User: How can a nanobody grip a site where greasy side chains and exposed strand backbone lie among charges of both signs? The target is a bacterial MJ1316 RNA cyclic group end recognition domain-containing protein.

Target: MIPIHELLNRIRWDKTYGDAEFVIGYYDRLEDRVLRVSFRELFFPEENHFSFQLVDANGELHDIPYHRVREVFRNGKLIWHREQSC

Starting nanobody: QVQLQESGGGLVQPGGSLRLSCAASGFTGEIVLMSWVRQAPGEGREWVSYINPQNNKIYYARSVKGRFTIARDNVKNTLYLLMDSLKSDDTAVYYCARAARYRGGQIATLHWGQGTQVTVSS

Here is the predicted structure of the unmutated complex.
């Protein structure tokens, strides 16, 4: 499984591949589960940073570290997934 | 080339006021976020306020609501943060951050300025 930042760069630079509906699943410590959010609610730093910005349901902007990302869907199909115990 | 330049920081007494400015240039995409973020020494970044330029919706962090006002001047391509009733807890480097979507893409790229220091000291 490629690193998440490489997947994000592919989505950014490949116009055909990136022209789709994407959803990220990330681990939320407070809810103790994976939460899913549309790419449309996210902001990605210009350079290789260790986090992205998320707008939550209350409109608040949060930093989410990439190591908490568990899954990515493209048009409803799982295209990336992180193993919990590895 | 995209540029964001903050200014207006400085030393101020508690209860004082400051106005921060962020001049933007070189943006060719659709702007989808205009924001202020602060970082105190040894702490994580705290998102302070933003404008969604698509619908002009404005957000404030609870720590600054009622004391800070975000505003923009589209002619000067400048974002402002008006800070009133300043407290020592407001001491931080303040960054503006702006997100754009390029060429109809789905990814919003977040750009950061260099920061301006605000110090609230008695």
């Amino acid at each position: 499984m490629i690193p998440i930042h490489e997947l994000l760069n592919r989505i950014r630079w490949d116009k055909t591949y990136g022209d789709a509906e994407f959803v990220i699943g990330y681990y939320d410590r407070l809810e103790d589960r994976v939460l899913r959010v549309s790419f449309r609610e996210l902001f990605f730093p210009e350079e290789n940073h260790f986090s992205f910005q998320l707008v939550d349901a209350n409109g608040e902007l949060h930093d989410i570290p990439y190591h908490r990302v568990r899954e990515v869907f493209r048009n409803g199909k799982l295209i990336w997934h992180r193993e919990q115990s590895c | 080339q995209v540029q964001l330049q903050e200014s207006g920081g400085g030393l101020v007494q508690p209860g004082g006021s400051l106005r921060l400015s962020c001049a933007a240039s070189g943006f060719t995409g659709e702007i989808v976020l205009m924001s202020w973020v602060r970082q105190a020494p040894g702490e994580g970044r705290e998102w302070v306020s933003y404008i969604n330029p698509q619908n002009n919706k404005i957000y404030y962090a609870r720590s600054v609501k009622g004391r800070f006002t975000i505003a923009r001047d589209n002619v000067k391509n400048t974002l402002y943060l008006l800070m009133d009733s300043l407290k020592s807890d407001d001491t931080a480097v303040y960054y503006c951050a702006r997100a754009a979507r390029y060429r109809g893409g789905q990814i919003a790229t977040l750009h950061w300025g260099q920061g301006t220091q605000v110090t609230v000291s008695s």

Model: It must combine packing with hydrogen bonds. Initially, CDR3 pairs with the backbone of target F44 and E46, CDR1 helps cover target F43, and CDR2 lies against target G59 and E60. All structures and binding changes here are computed, not measured. Numbering is sequential along each chain, and residues are the binder's unless marked as the target's.

User: V32 in CDR1 rests against target F43. Does V32→L weaken or strengthen the association?

Model: It greatly weakens the predicted association, and no reliable pose emerges. The longer leucine may fit poorly in this version of the interface. The starting design remains the parent, the best so far, on which each trial builds.

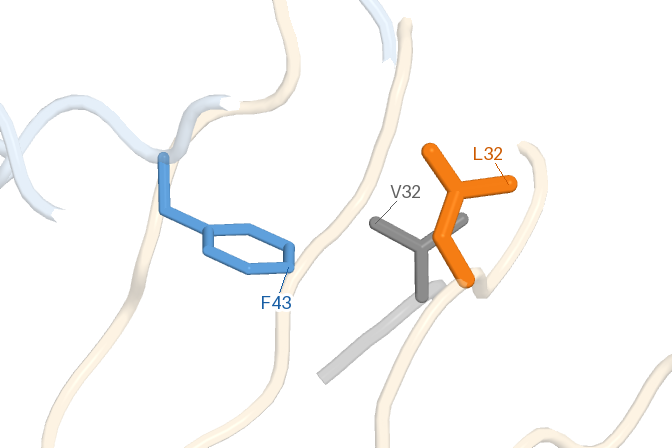
V32→L beside target F43, with the old side chain gray, the new one orange and target residues blue. Throughout, dashed lines are the polar contacts of just the one model drawn; the text follows the consensus of the predictions, so the two can differ.

User: L33 touches target F43, and Y59 lies against target G59 and E60. How do L33→G and Y59→H together alter the interaction?

Model: The predicted interaction is diminished, with no dependable pose. Both replacements remove packing surface, a plausible cost, but their effects cannot be separated.

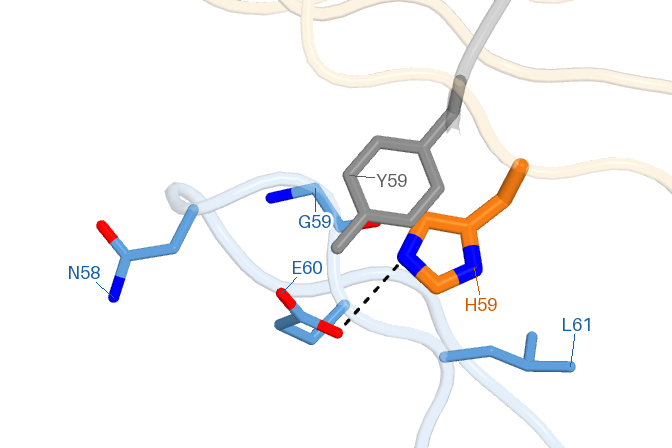
Y59→H with target N58, G59, E60 and L61.

User: R103 in CDR3 grazes target K15. Does R103→Y damage binding?

Model: It doesn't; predicted binding is stable, and the parent stays. The pose changes and tyrosine finds no lasting contact, suggesting that neither side chain contributes much.

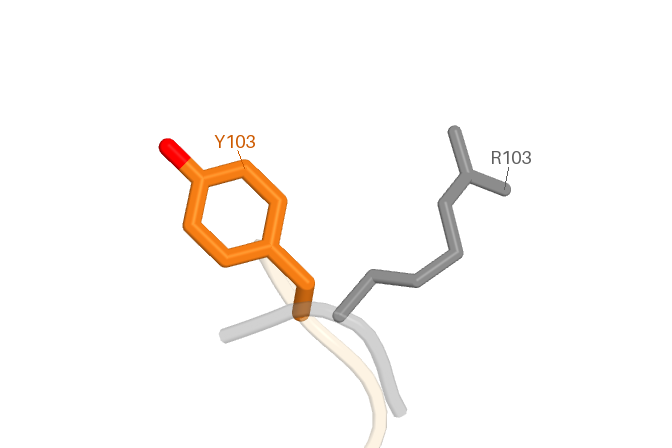
R103→Y, with the old binder overlaid on the new pose.

User: P53 and K57 in CDR2 lack steady contacts, while T109 in CDR3 meets target E46. Would a variant with P53→A, K57→T and T109→I bind less well than the parent?

Model: Yes, less well in the prediction, and its placement is uncertain. Isoleucine may suit the acidic neighbour less than threonine does, though any of the replacements could be responsible.

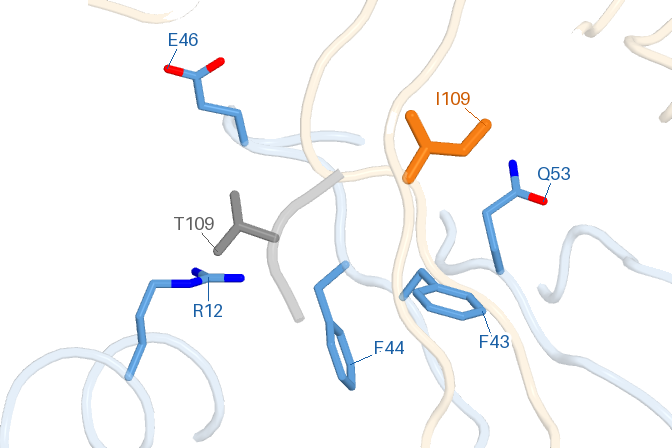
T109→I overlaid on the parent's pose, with target R12, F43, E46 and Q53.

User: Y102 in CDR3 has no consistent partner. Does Y102→D weaken or strengthen the association?

Model: It strengthens the modelled association and is carried forward. Aspartate has no steady contact either, so contacts don't explain the gain. Longer-range attraction to target R12 is one possibility.

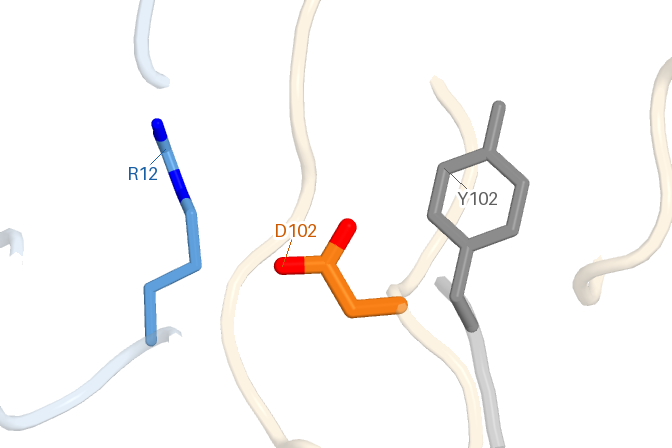
Y102→D with target R12.

User: Y59 in CDR2 sits against target G59 and E60. How does Y59→W alter the interaction?

Model: It leaves the computed interaction essentially unaltered, so Y59 stays. Tryptophan touches and hydrogen-bonds to target E60, while R101 approaches the likewise positive target R40. These effects may cancel.

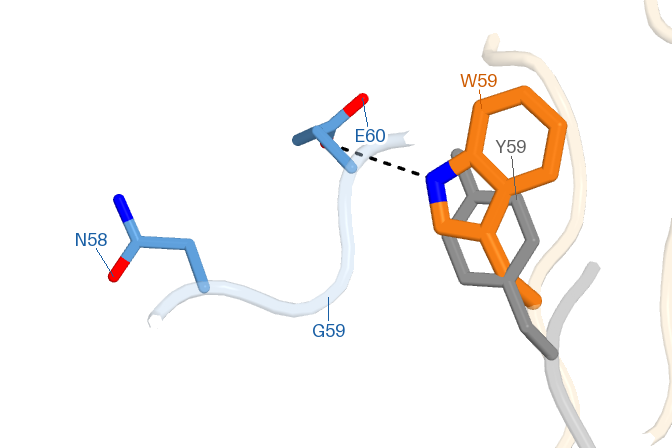
Y59→W with target N58, G59 and E60.

User: V32 contacts target F43, and Q106 in CDR3 now hydrogen-bonds to the backbone of target A20. Do V32→L and Q106→N damage binding?

Model: They do; predicted binding suffers. Leucine only brushes target R40 and F43, and asparagine bonds to the backbone of target G18. Y59 loses target E60, and R101 presses against target R40. Looser packing and charge repulsion may both contribute.

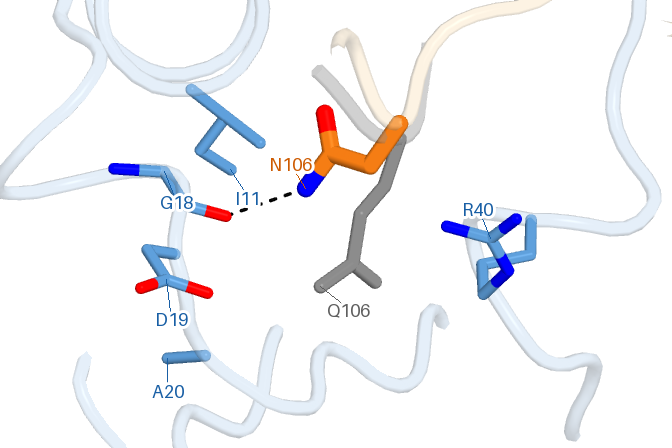
Q106→N with target I11, G18, A20 and R40.

User: L33 meets target F43, R103 skims target K15, and T109 touches target E46. Would L33→I, R103→W and T109→E make the nanobody bind less well?

Model: Yes, it is predicted to bind far less well, without a trustworthy pose. Glutamate beside target E46 could be repelled, but this trial doesn't isolate it.

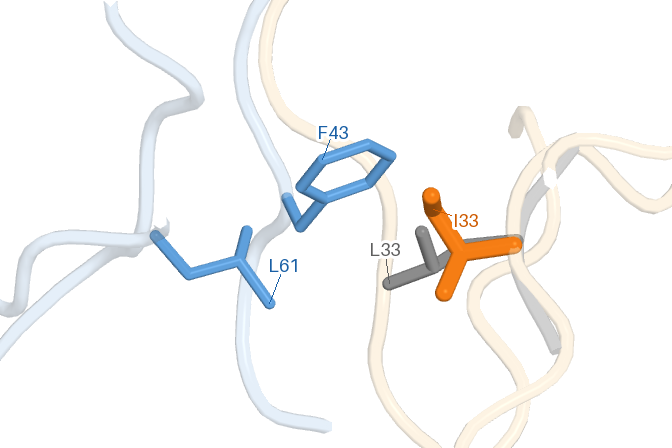
L33→I overlaid on the parent's pose, with target F43 and L61.

User: K57 has no steady partner, and R103 only grazes target K15. Do K57→F and R103→Y weaken or strengthen the association?

Model: They sharply weaken the computed association, leaving no convincing pose. The sparse original contacts offer no explanation.

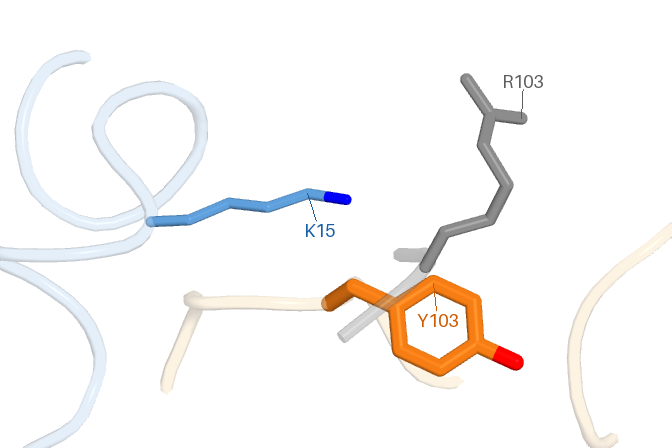
R103→Y overlaid on the parent's pose, with target K15.

User: I107 in CDR3 nestles among target I11, R12, F39 and F44. How does I107→W alter the interaction?

Model: The predicted interaction is about the same, so the parent stays. Tryptophan trades target I11 for target W13, and A108 gains a backbone hydrogen bond with target L42. Extra bulk seems tolerated but unrewarded.

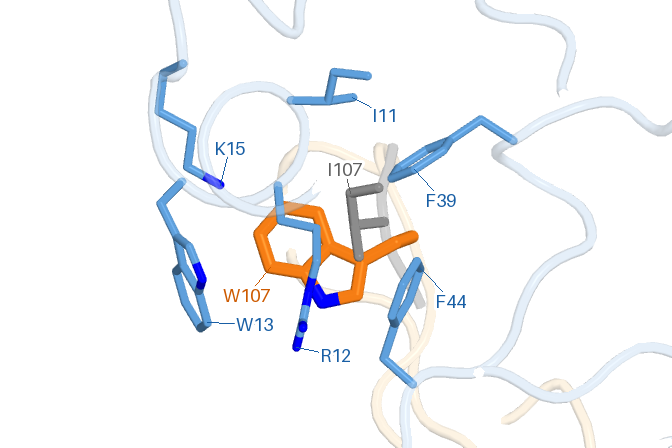
I107→W with target I11, R12, W13, F39 and F44.

User: I107 occupies that same patch, Q106 bonds to the backbone of target A20, and K57 lacks a partner. Do K57→F, Q106→N and I107→G damage binding?

Model: They don't; predicted binding improves, and all three join the parent. N106 lies against target I11 and F39 and bonds to the backbone of target G18, while G107 pairs backbone to backbone with target F39. D102 and R103 reach target W13, although R101 nears the like charge of target R40. F57 has no steady contact. Glycine may let the loop settle closer while asparagine takes over some packing, but the credit belongs to the combination.

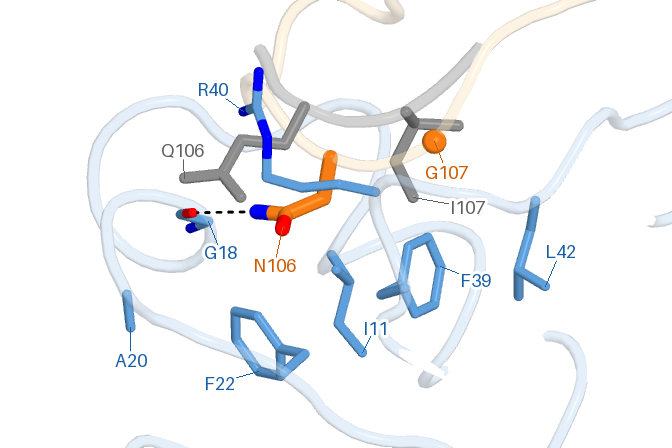
Q106→N and I107→G with target I11, G18, F39 and R40.

User: R103 now bonds to the backbone of target R12 and W13 and leans on target W13 and K15. Would the R103→Y variant bind less well?

Model: No, it is expected to bind about as well, and the parent stays. Tyrosine keeps only target K15. D102 and G104 lose contacts with target R12, and G107 loses its bond to target F39. The contacts don't explain why this costs so little.

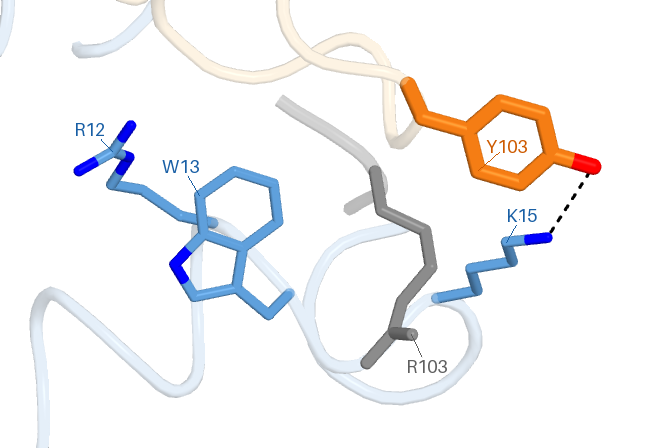
R103→Y with target R12, W13 and K15.

User: With R103 making those same contacts and V32 against target F43, do V32→L and R103→Y together weaken or strengthen the association?

Model: They strengthen the predicted association, and both are kept. L32 lightly touches target R40, L42 and F43, and Y103 brushes target W13. Y50 gains a bond to the backbone of target L61, and N106 to that of target I11. F57 replaces Y59 against target G59, while D102 and G104 lose contacts with target R12.

Since R103→Y alone is neutral, leucine appears to tip the balance, perhaps by reseating the binder. Its poor showing in earlier parents suggests that it depends on the surrounding replacements.

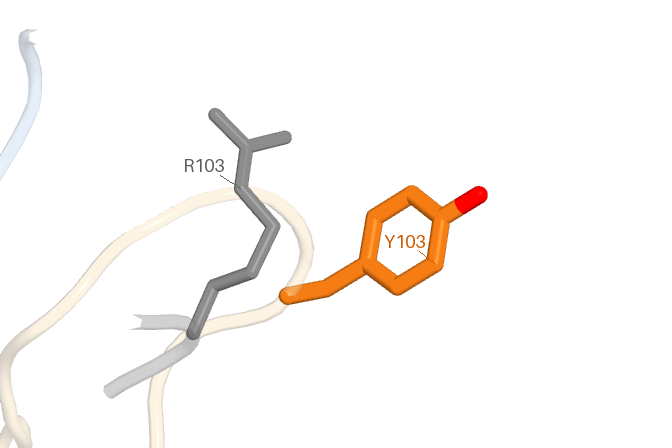
R103→Y, with the old binder superimposed on the new pose.

User: Y50 in CDR2 bonds to the backbone of target G59 and L61 and rests on the latter. R101 bonds to the backbone of target R40, near its charge, and Y103 brushes target W13. How do Y50→P, R101→S and Y103→R alter the interaction?

Model: The modelled interaction is greatly diminished. P50 scarcely reaches target G59, S101 has no steady partner, and R103 grazes target W13. L32 settles onto target F43, but L110 leaves it, and W112 loses its bond to target E46. Proline lacks tyrosine's aromatic ring and hydroxyl and may distort the strand, though the other replacements could also matter.

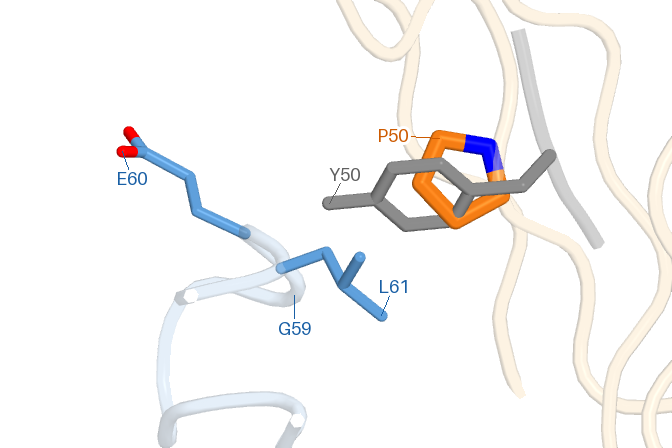
Y50→P with target G59, E60 and L61.

User: D102 forms a salt bridge with target R12 and touches target W13. N106 bonds to the backbone of target I11, R12 and D14 and contacts target G18. Do D102→Y and N106→Q damage binding?

Model: They do; predicted binding suffers badly. Y102 has no lasting contact. Q106 keeps the bond to target R12 and touches target I11 and F39, but its side chain bonds to the backbone of target G18 instead. Y50, L110 and W112 lose contacts, while L32, L33 and Y59 gain some. Losing the salt bridge and lengthening the amide side chain are both plausible causes.

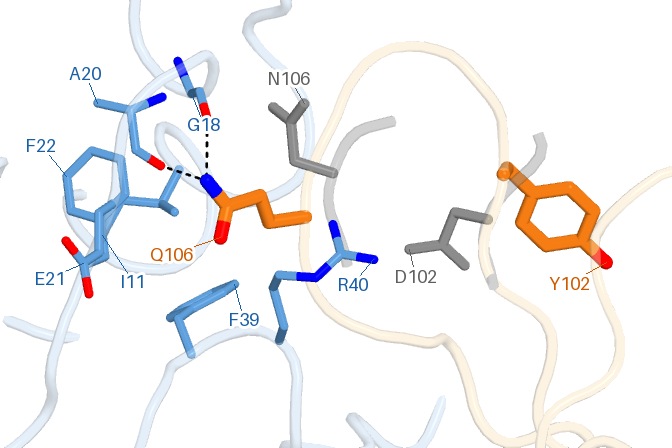
N106→Q and D102→Y with target I11, G18, F39 and R40.

User: In CDR3, A99 sits on target F43, G105 skims target R12 and W13, and N106 holds those backbone bonds. Would a variant with A99→I, G105→R and N106→Q bind less well?

Model: Yes, far less well by prediction, with no reliable placement. Each replacement adds bulk, so together they may crowd a closely fitted loop.

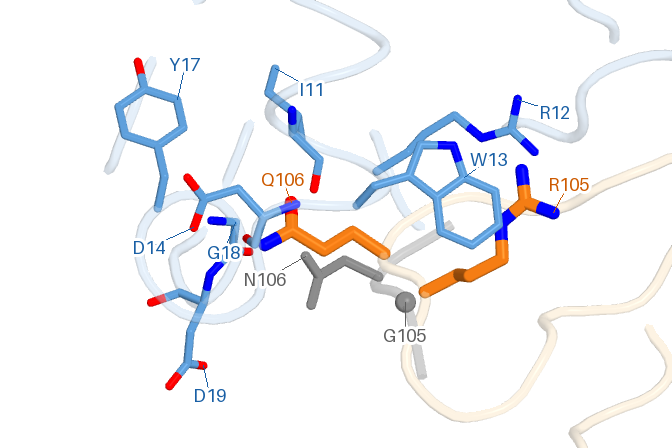
N106→Q and G105→R overlaid on the parent's pose, with target I11, R12, W13 and D14.

User: Which design is best overall?

Model: The one carrying V32→L, K57→F, Y102→D, R103→Y, Q106→N and I107→G. It is predicted to bind far better than the start, with moderate confidence in its interface.

Final nanobody: QVQLQESGGGLVQPGGSLRLSCAASGFTGEILLMSWVRQAPGEGREWVSYINPQNNFIYYARSVKGRFTIARDNVKNTLYLLMDSLKSDDTAVYYCARAARDYGGNGATLHWGQGTQVTVSS

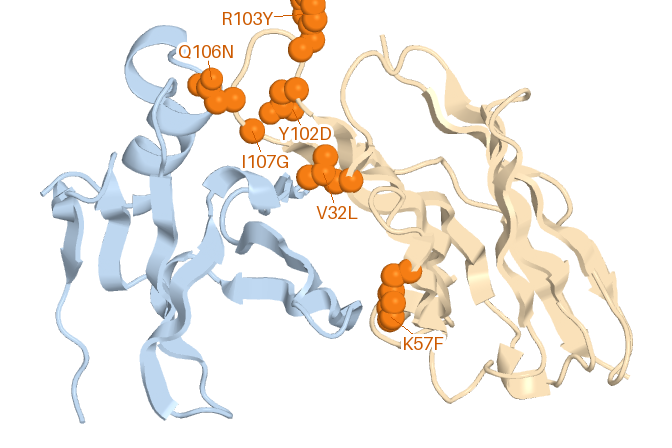
The final complex, with the target pale blue, the binder pale orange and changed side chains as orange spheres.

User: What does this target want from a binder?

Model: The predictions favor backbone pairing from A108 and L110 to target F44 and E46, with nonpolar L33, A99, A108 and L110 around target F43. Aromatic W47, Y50 and F57 cover target L61 and G59. Near target R12, they favor an acid at 102, a small hydroxyl side chain at 109, and a short amide at 106 alongside glycine at 107.

They disfavor combinations that strip packing from 33 or 50, put acid beside target E46, or enlarge 99, 105 and 106, though individual blame is uncertain. Tryptophan at 59 or 107 brings no predicted gain. L32, F57 and Y103 appear in both better and worse variants, so each needs judging in the context of the rest of the binder.